The target is the anti-sigma F factor antagonist from Bacillota.

Target sequence: MEIELKLVRKNLIVRLKGELDHHTASCFREEVEREFEKEIAQNLVLNLGELTFMDSSGLGVILGRYRRITEKGGKVVVTNMQPQVERLYSLSGLQKIIPHYRREEEALRNL

Starting binder sequence: MDEEEFRRMSPRERRRVARMLLDFFPEFAEEFRSDPDDGSAADERLREFFEEMEELIRAFFALAGVSDEEAAEFEEAYRRFRRR

Predicted structure:
Amino acid sequence: MEIELKLVRKNLIVRLKGELDHHTASCFREEVEREFEKEIAQNLVLNLGELTFMDSSGLGVILGRYRRITEKGGKVVVTNMQPQVERLYSLSGLQKIIPHYRREEEALRNL
Amino acid sequence: MDEEEFRRMSPRERRRVARMLLDFFPEFAEEFRSDPDDGSAADERLREFFEEMEELIRAFFALAGVSDEEAAEFEEAYRRFRRR
């Protein structure tokens, strides 16, 4: 799994490539936590455009980031989901608390 | 997912979705327990989400025709979540 990080004002843009599952979820969590510990980022924009697989562990870790960020007044959004990942996301109901958008620009306009 | 999308699925896919949701629920509970901040608005929103999910899962299990054994698995997982 590859992780790209980009800070745009108070928005941490995280772009994932590969798979988000039981083997990779802790790496994702640790990278995001490390950036938020710097106390610059408030919001998370999670771009899943190159993520080809996600399972229940991936959904769980995303929810965990939502909990931490929302406690401090931030927001979490997801973008660019491939059809197979979007189906899992929709089945979980997670879109009811973490909205998703087609592109990063659209997500940023809603932060 | 909305109910309309679920109703359009084949019976085989509905059952696979039901199994996935049963596996999914403990993962959420574990993330919730790892850092139990009490009384926060975020924790309350997450608890409400899990309770709404429970209602939705029951509706989906009924539509998918899950077995008594599968329903019991979900009840045990949900009971364990409630105790946390």

All structures and binding outcomes here are computed predictions, not measurements.

Q: Round 1 mutates the starting binder with E31T/R45I/L46Y, in helices 2 and 3. The start has no reliable pose, so its contacts are unknown. How is affinity expected to change?

A: It decreases. The variant has no reliable pose either, so contacts cannot explain why.

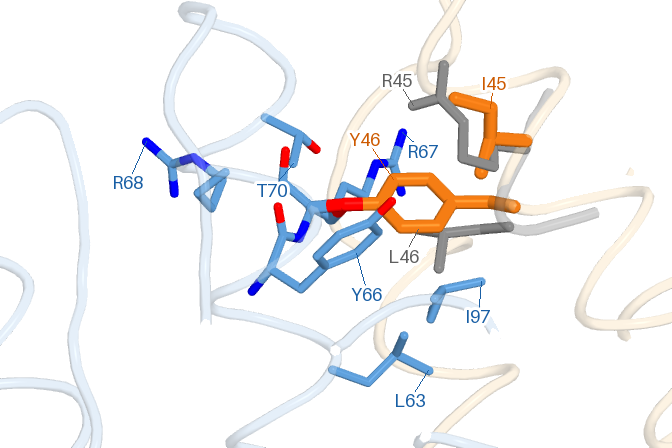
L46Y and R45I near target L63, Y66 and R67, with old side chains gray, new ones orange and target residues blue. These views use one predicted model apiece and draw its polar contacts as dashes; the text goes by what most predictions agree on, which may be fewer bonds.

Q: Round 2 tries F50S in helix 3. Is it predicted to favour binding?

A: No, it is unfavourable. Docking remains uncertain, though losing a large hydrophobic side chain might weaken the binder's core.

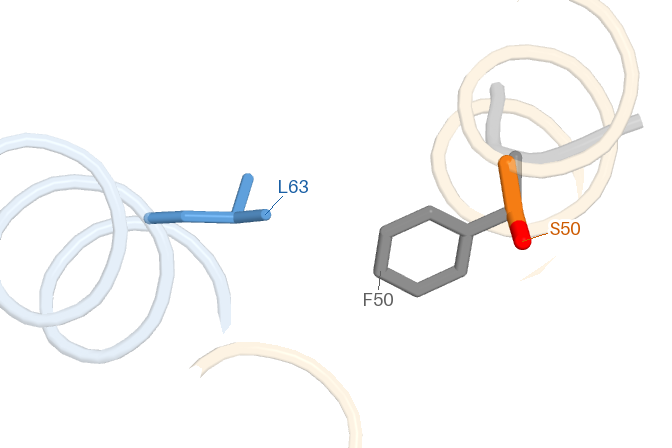
F50S beside target L63.

Q: Round 3 reverses a charge in helix 2 with E31R. Is this a poorer predicted binder than the running best?

A: Yes, poorer. No dependable pose emerges to suggest a cause.

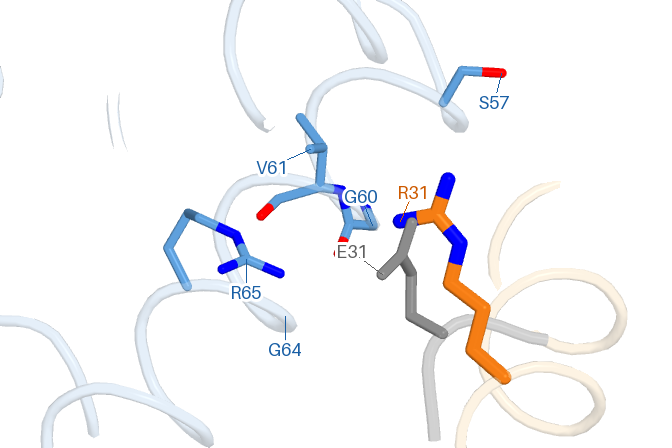
E31R near target G60, G64 and R65.

Q: Round 4 puts an acid into helix 3 with L46E. What is the predicted consequence for binding?

A: Decline. Charge may suit this position less than leucine does, but the pose is still unresolved.

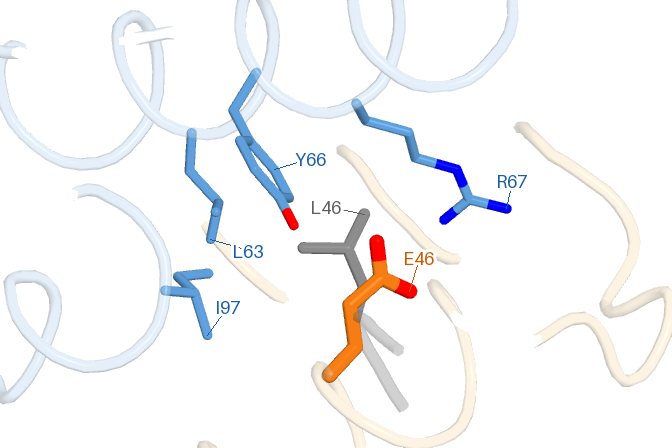
L46E near target L63, Y66 and I97.

Q: Round 5 combines M1W/F28M/F32Q, changing the first residue and two aromatics in helix 2. Does predicted binding improve on the running best?

A: No, it is a step backward. The placement stays too uncertain to interpret, and the start remains the running best.

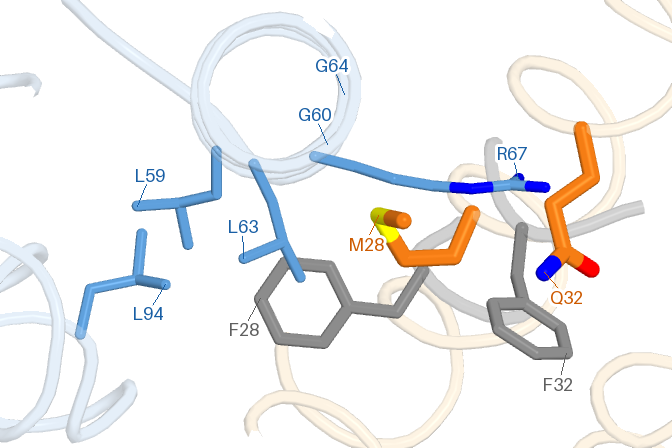
F28M and F32Q near target G60, L63 and R67.

Q: Round 6 removes a charge from the N-terminal loop with D2Q. What is the expected affinity change?

A: An increase, and D2Q is carried forward. A credible pose appears, with Q2 hydrogen-bonding to the backbone of target S90. Unlike aspartate, glutamine can donate a hydrogen bond, which may help settle the binder.

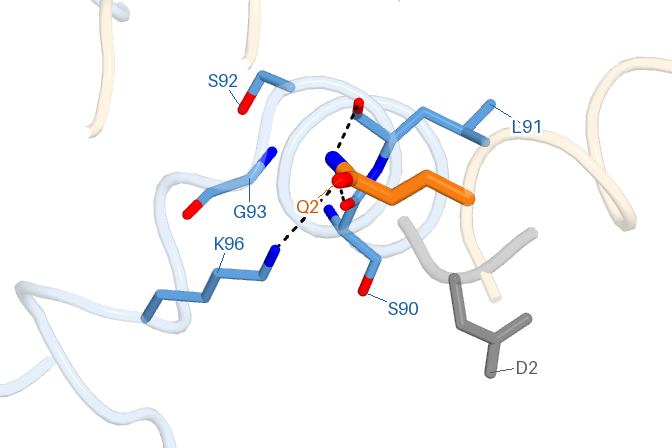
D2Q near target S90 and L91.

Q: Round 7 tries E5M/M20E/F61I. Binder E5 rests on target L91, M20 lies against target D55 and L88, and F61 has no lasting contact. Is the change predicted to be favourable?

A: Yes, and all three are kept. M5 covers target S90 and L91, while I61 stays off the interface. E20 hydrogen-bonds to target S56 and its backbone, despite sitting near the like charge of target D55. Both new contacts make chemical sense, but the credit cannot be divided.

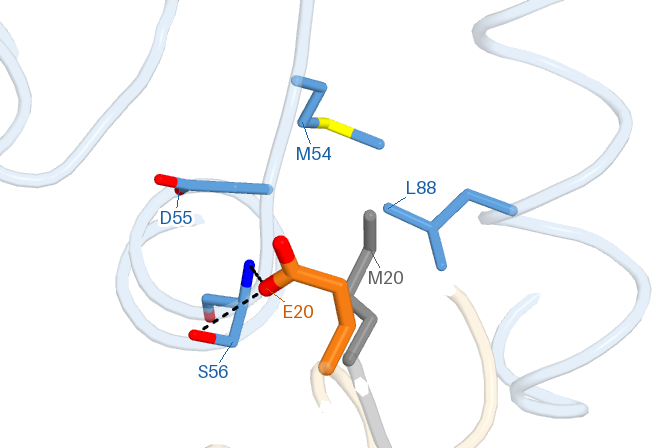
M20E beside target D55, S56 and L88.

Q: Round 8 tries A42L in helix 3, where alanine only grazes target Y66 and T70. Is this a poorer predicted binder than the running best?

A: No, a better one, and it is kept. L42 reaches target Y66, R67, T70 and E71, and binder F32 gains target L63 and G64. The added packing apparently outweighs a lost salt bridge between binder D35 and target R67.

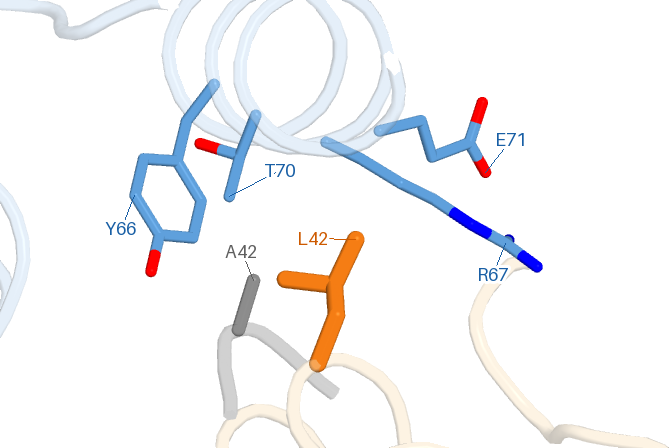
A42L against target Y66, R67, T70 and E71.

Q: Round 9 combines F6I/F49D/E52M. Binder F6 touches target L91, F49 covers target L63, G93, L94 and I97, and E52 forms a salt bridge with target K96. What happens to predicted binding?

A: Decline. I6 still meets target L91, but D49 retains only target I97, and M52 touches target K96 without pairing charges. An acid on a hydrophobic patch is a plausible cost, though it is not tested alone.

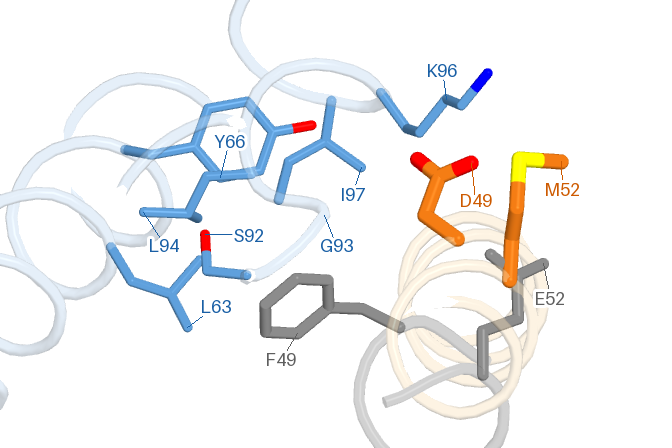
F49D and E52M near target L94, K96 and I97.

Q: Round 10 tries E31Y, where glutamate just brushes target R67. Does predicted binding improve on the running best?

A: No, it falls a long way. Y31 lies against target R67 and makes a backbone hydrogen bond with it, but binder F28 loses target S57 and G60, and F32 loses target L63. One local gain seems to disturb the packing of helix 2.

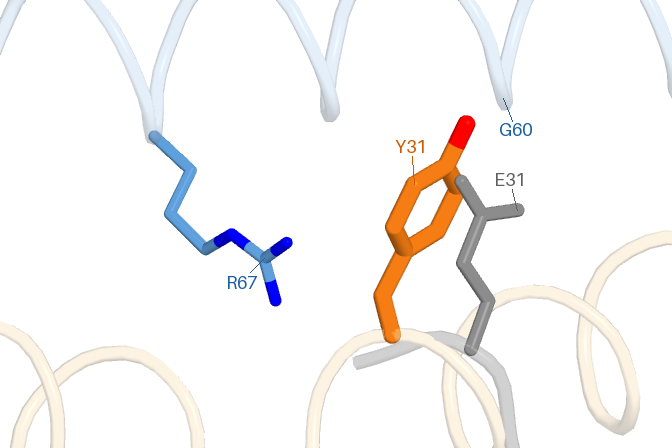
E31Y near target G60 and R67.

Q: Round 11 combines D23E/D43E/R45Y. Binder D23 and D43 skim target S56 and R67 respectively, while R45 hydrogen-bonds to target Y66 and touches I97. How is affinity expected to change?

A: It decreases sharply. E23 changes little and E43 loses contact. Y45 spreads over target L63, G93, L94 and I97 and bonds to the S92 backbone, but gives up Y66. Binder F28 also leaves target S57 and G60, so the ring may gain its contacts by shifting the binder.

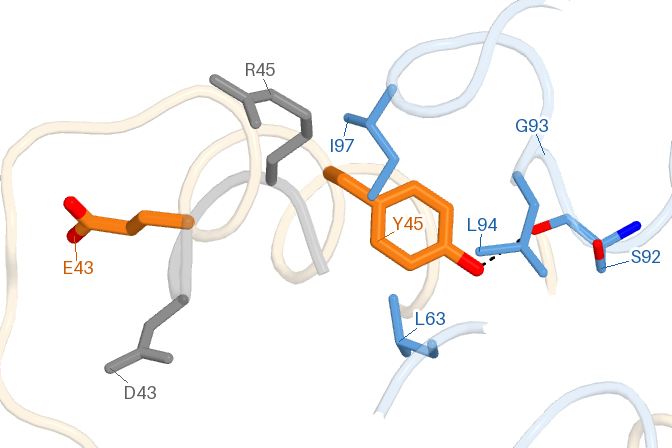
R45Y and D43E, with the old binder laid onto the new pose, and target L63, S92, L94 and I97.

Q: Round 12 tries M5A/R16N/L21A. Binder M5 sits on target S90 and L91, R16 hydrogen-bonds to the backbone of target M54, and L21 meets target S92. Is this predicted to favour binding?

A: No, it is strongly unfavourable. None of the shorter side chains holds a contact, and binder E20 loses its bond to the target S56 backbone. Reach probably matters here, though the individual costs are unknown.

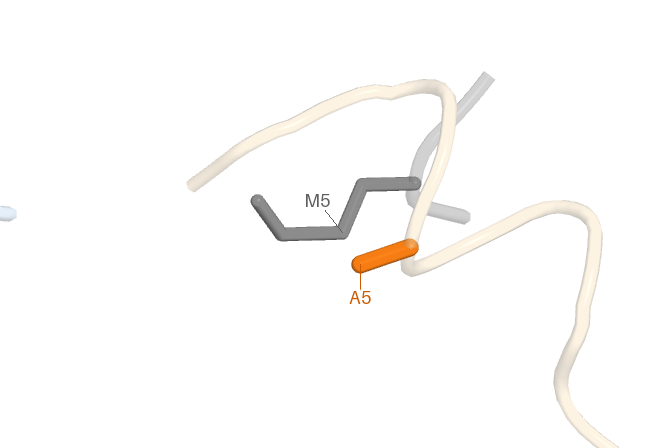
M5A, with the old binder laid onto the new pose and no target residue close enough to draw.

Q: Round 13 tries P36K, at a loop proline with no lasting target contact. Is this a poorer predicted binder than the running best?

A: No, a better one, and it is carried forward. K36 also stays clear of the target, so contacts do not explain the gain. A change in loop flexibility or charge is possible.

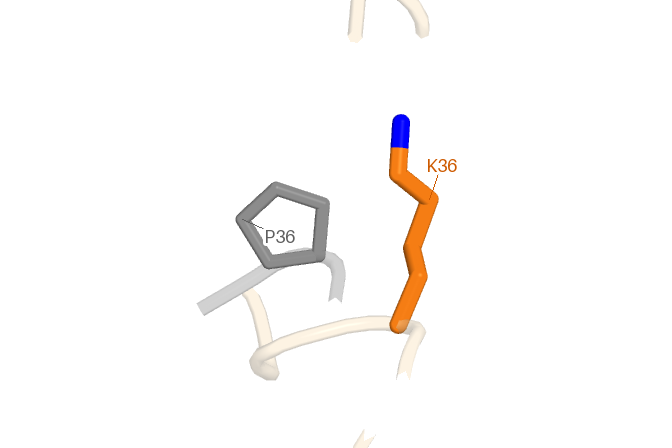
P36K, with no target residue close enough to draw.

Q: Round 14 tries L46F in helix 3, where leucine nestles against target L63, Y66 and R67. What is the predicted effect on binding?

A: Decline, and a large one. F46 keeps target Y66 and reaches I97, but loses L63 and R67. Together with the earlier glutamate and tyrosine variants, this suggests that leucine's shape matters as well as its hydrophobicity.

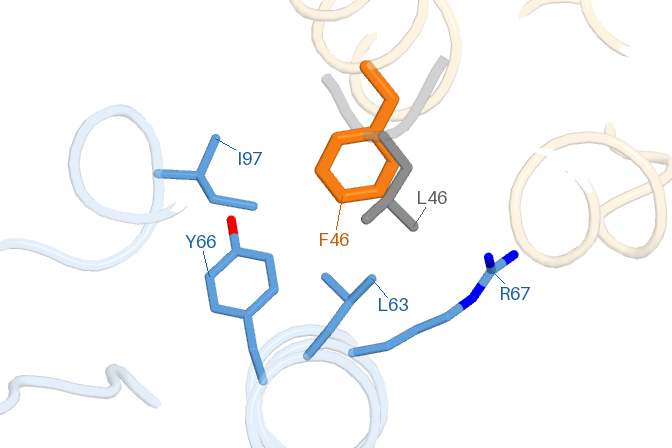
L46F among target L63, Y66, R67 and I97.

Q: Round 15 combines D23T/L42Q/E52Q. Binder D23 grazes target S56, L42 rests on target Y66, T70 and E71, and E52 pairs with target K96. Does predicted binding improve on the running best?

A: No, it is a big step backward. T23 touches target S56, Q42 hydrogen-bonds to target T70 and the R67 backbone, and Q52 hydrogen-bonds to target K96. Exposed hydrogen bonds compete with water, so they may repay little of the lost packing and salt bridge.

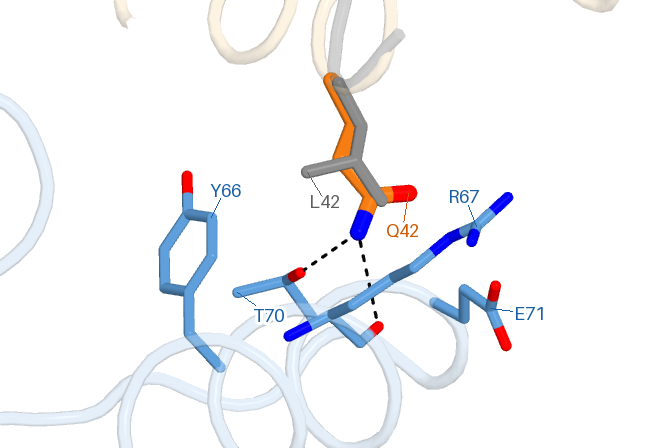
L42Q near target Y66, R67 and T70.

Q: Round 16 tries E27Q/F28A/L56N. Binder E27 brushes target S56, F28 lies on target S57 and G60, and L56 skims target L91 and S92. What is the expected affinity change?

A: An increase, and all three are kept. Q27 hydrogen-bonds to the backbone of target S56, and N56 to that of target L91. A28 hardly reaches target L63, which binder F24 now contacts. The amides and the extra room may let the binder seat better, but no mutation is isolated.

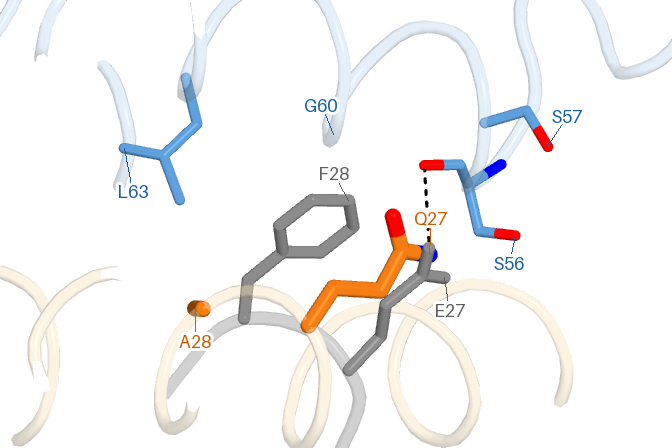
F28A and E27Q, with the old binder laid onto the new pose, near target S56, S57, G60 and L63.

Q: Round 17 combines S34A/E44R/F50A. Loop residue S34 grazes target R67, while E44 and F50 in helix 3 make no lasting target contact. Is the change predicted to be favourable?

A: No, it is strongly unfavourable. These positions touch the target much as before, yet binder E48 loses target K96 and M53 loses target S92. As with F50S, removing the ring may undermine the binder's fold, although the other mutations could contribute.

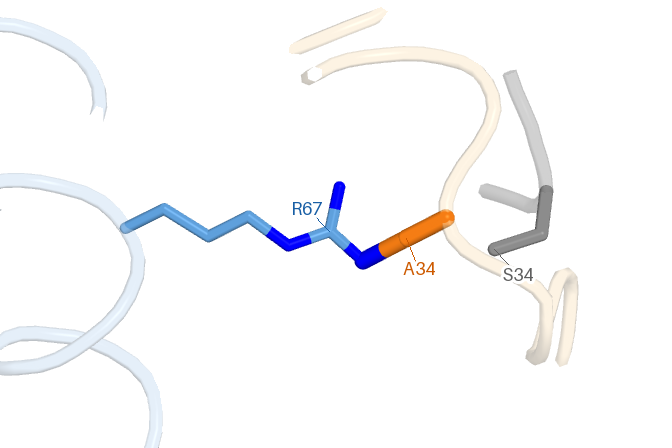
S34A near target R67.

Q: Round 18 tries L22V, at a helix 2 position with no steady hold on the target. Is this a poorer predicted binder than the running best?

A: Yes, poorer. V22 makes no contact either, so the interface offers no clear reason. Valine is smaller and less suited to helices, which may matter within the binder.

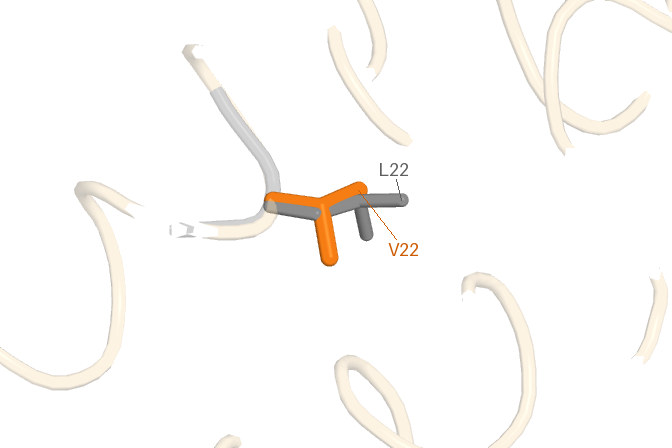
L22V, with no target residue close enough to draw.

Q: Round 19 tries M9L, at a loop methionine with no lasting target contact. What is the predicted effect on binding?

A: None. L9 just brushes target R87 and L91, and gains and losses elsewhere seem to cancel. The running best is unchanged.

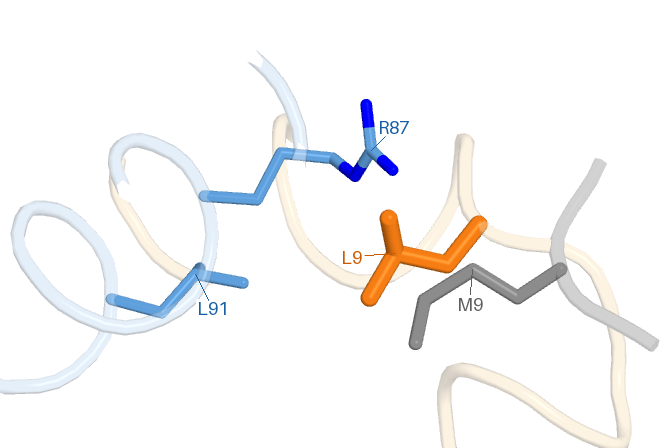
M9L near target R87 and L91.

The best design overall comes from round 16 and carries D2Q/E5M/M20E/E27Q/F28A/P36K/A42L/L56N/F61I. It is predicted to bind far better than the start, with a confidently modelled interface.

Final binder sequence: MQEEMFRRMSPRERRRVARELLDFFPQAAEEFRSDKDDGSALDERLREFFEEMEENIRAFIALAGVSDEEAAEFEEAYRRFRRR

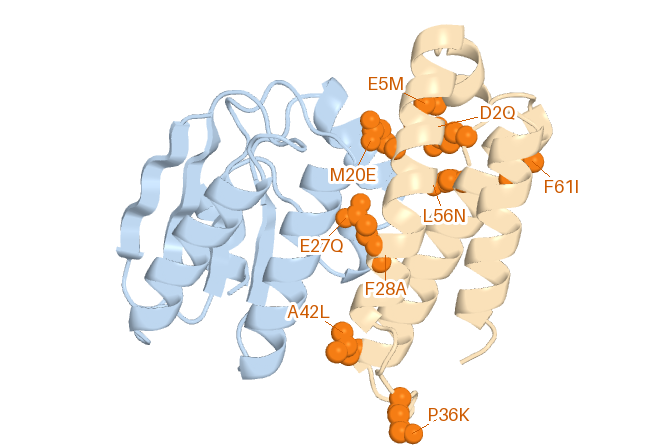
The whole final complex, with the target pale blue, the binder pale orange and side chains that differ from the start as orange spheres.

The predictions favour hydrophobic cover for the target's nonpolar surface. Binder F24, F32 and F49 share the patch formed by target L59, L63, Y66, L94 and I97, while binder M5, L21, M53 and F60 gather around target L91 and S92.

Around that surface, they favour polar side chains that reach the target backbone: binder R16 to target M54, E20 and Q27 to target S56, and N56 to target L91. Acids suit the basic rim, with binder D35 pairing with target R67, and E48 and E52 lying against target K96.

Leucine is preferred at binder positions 42 and 46, although neither is among the final model's main contacts. The predictions also favour keeping L22 and F50, probably for the fold. They discourage larger rings at 31 and 46 and, on evidence from combined mutations, tyrosine at 45, an acid at 49, and shortening 5, 16 and 21 together. A new contact is a doubtful gain when it displaces the packing around it.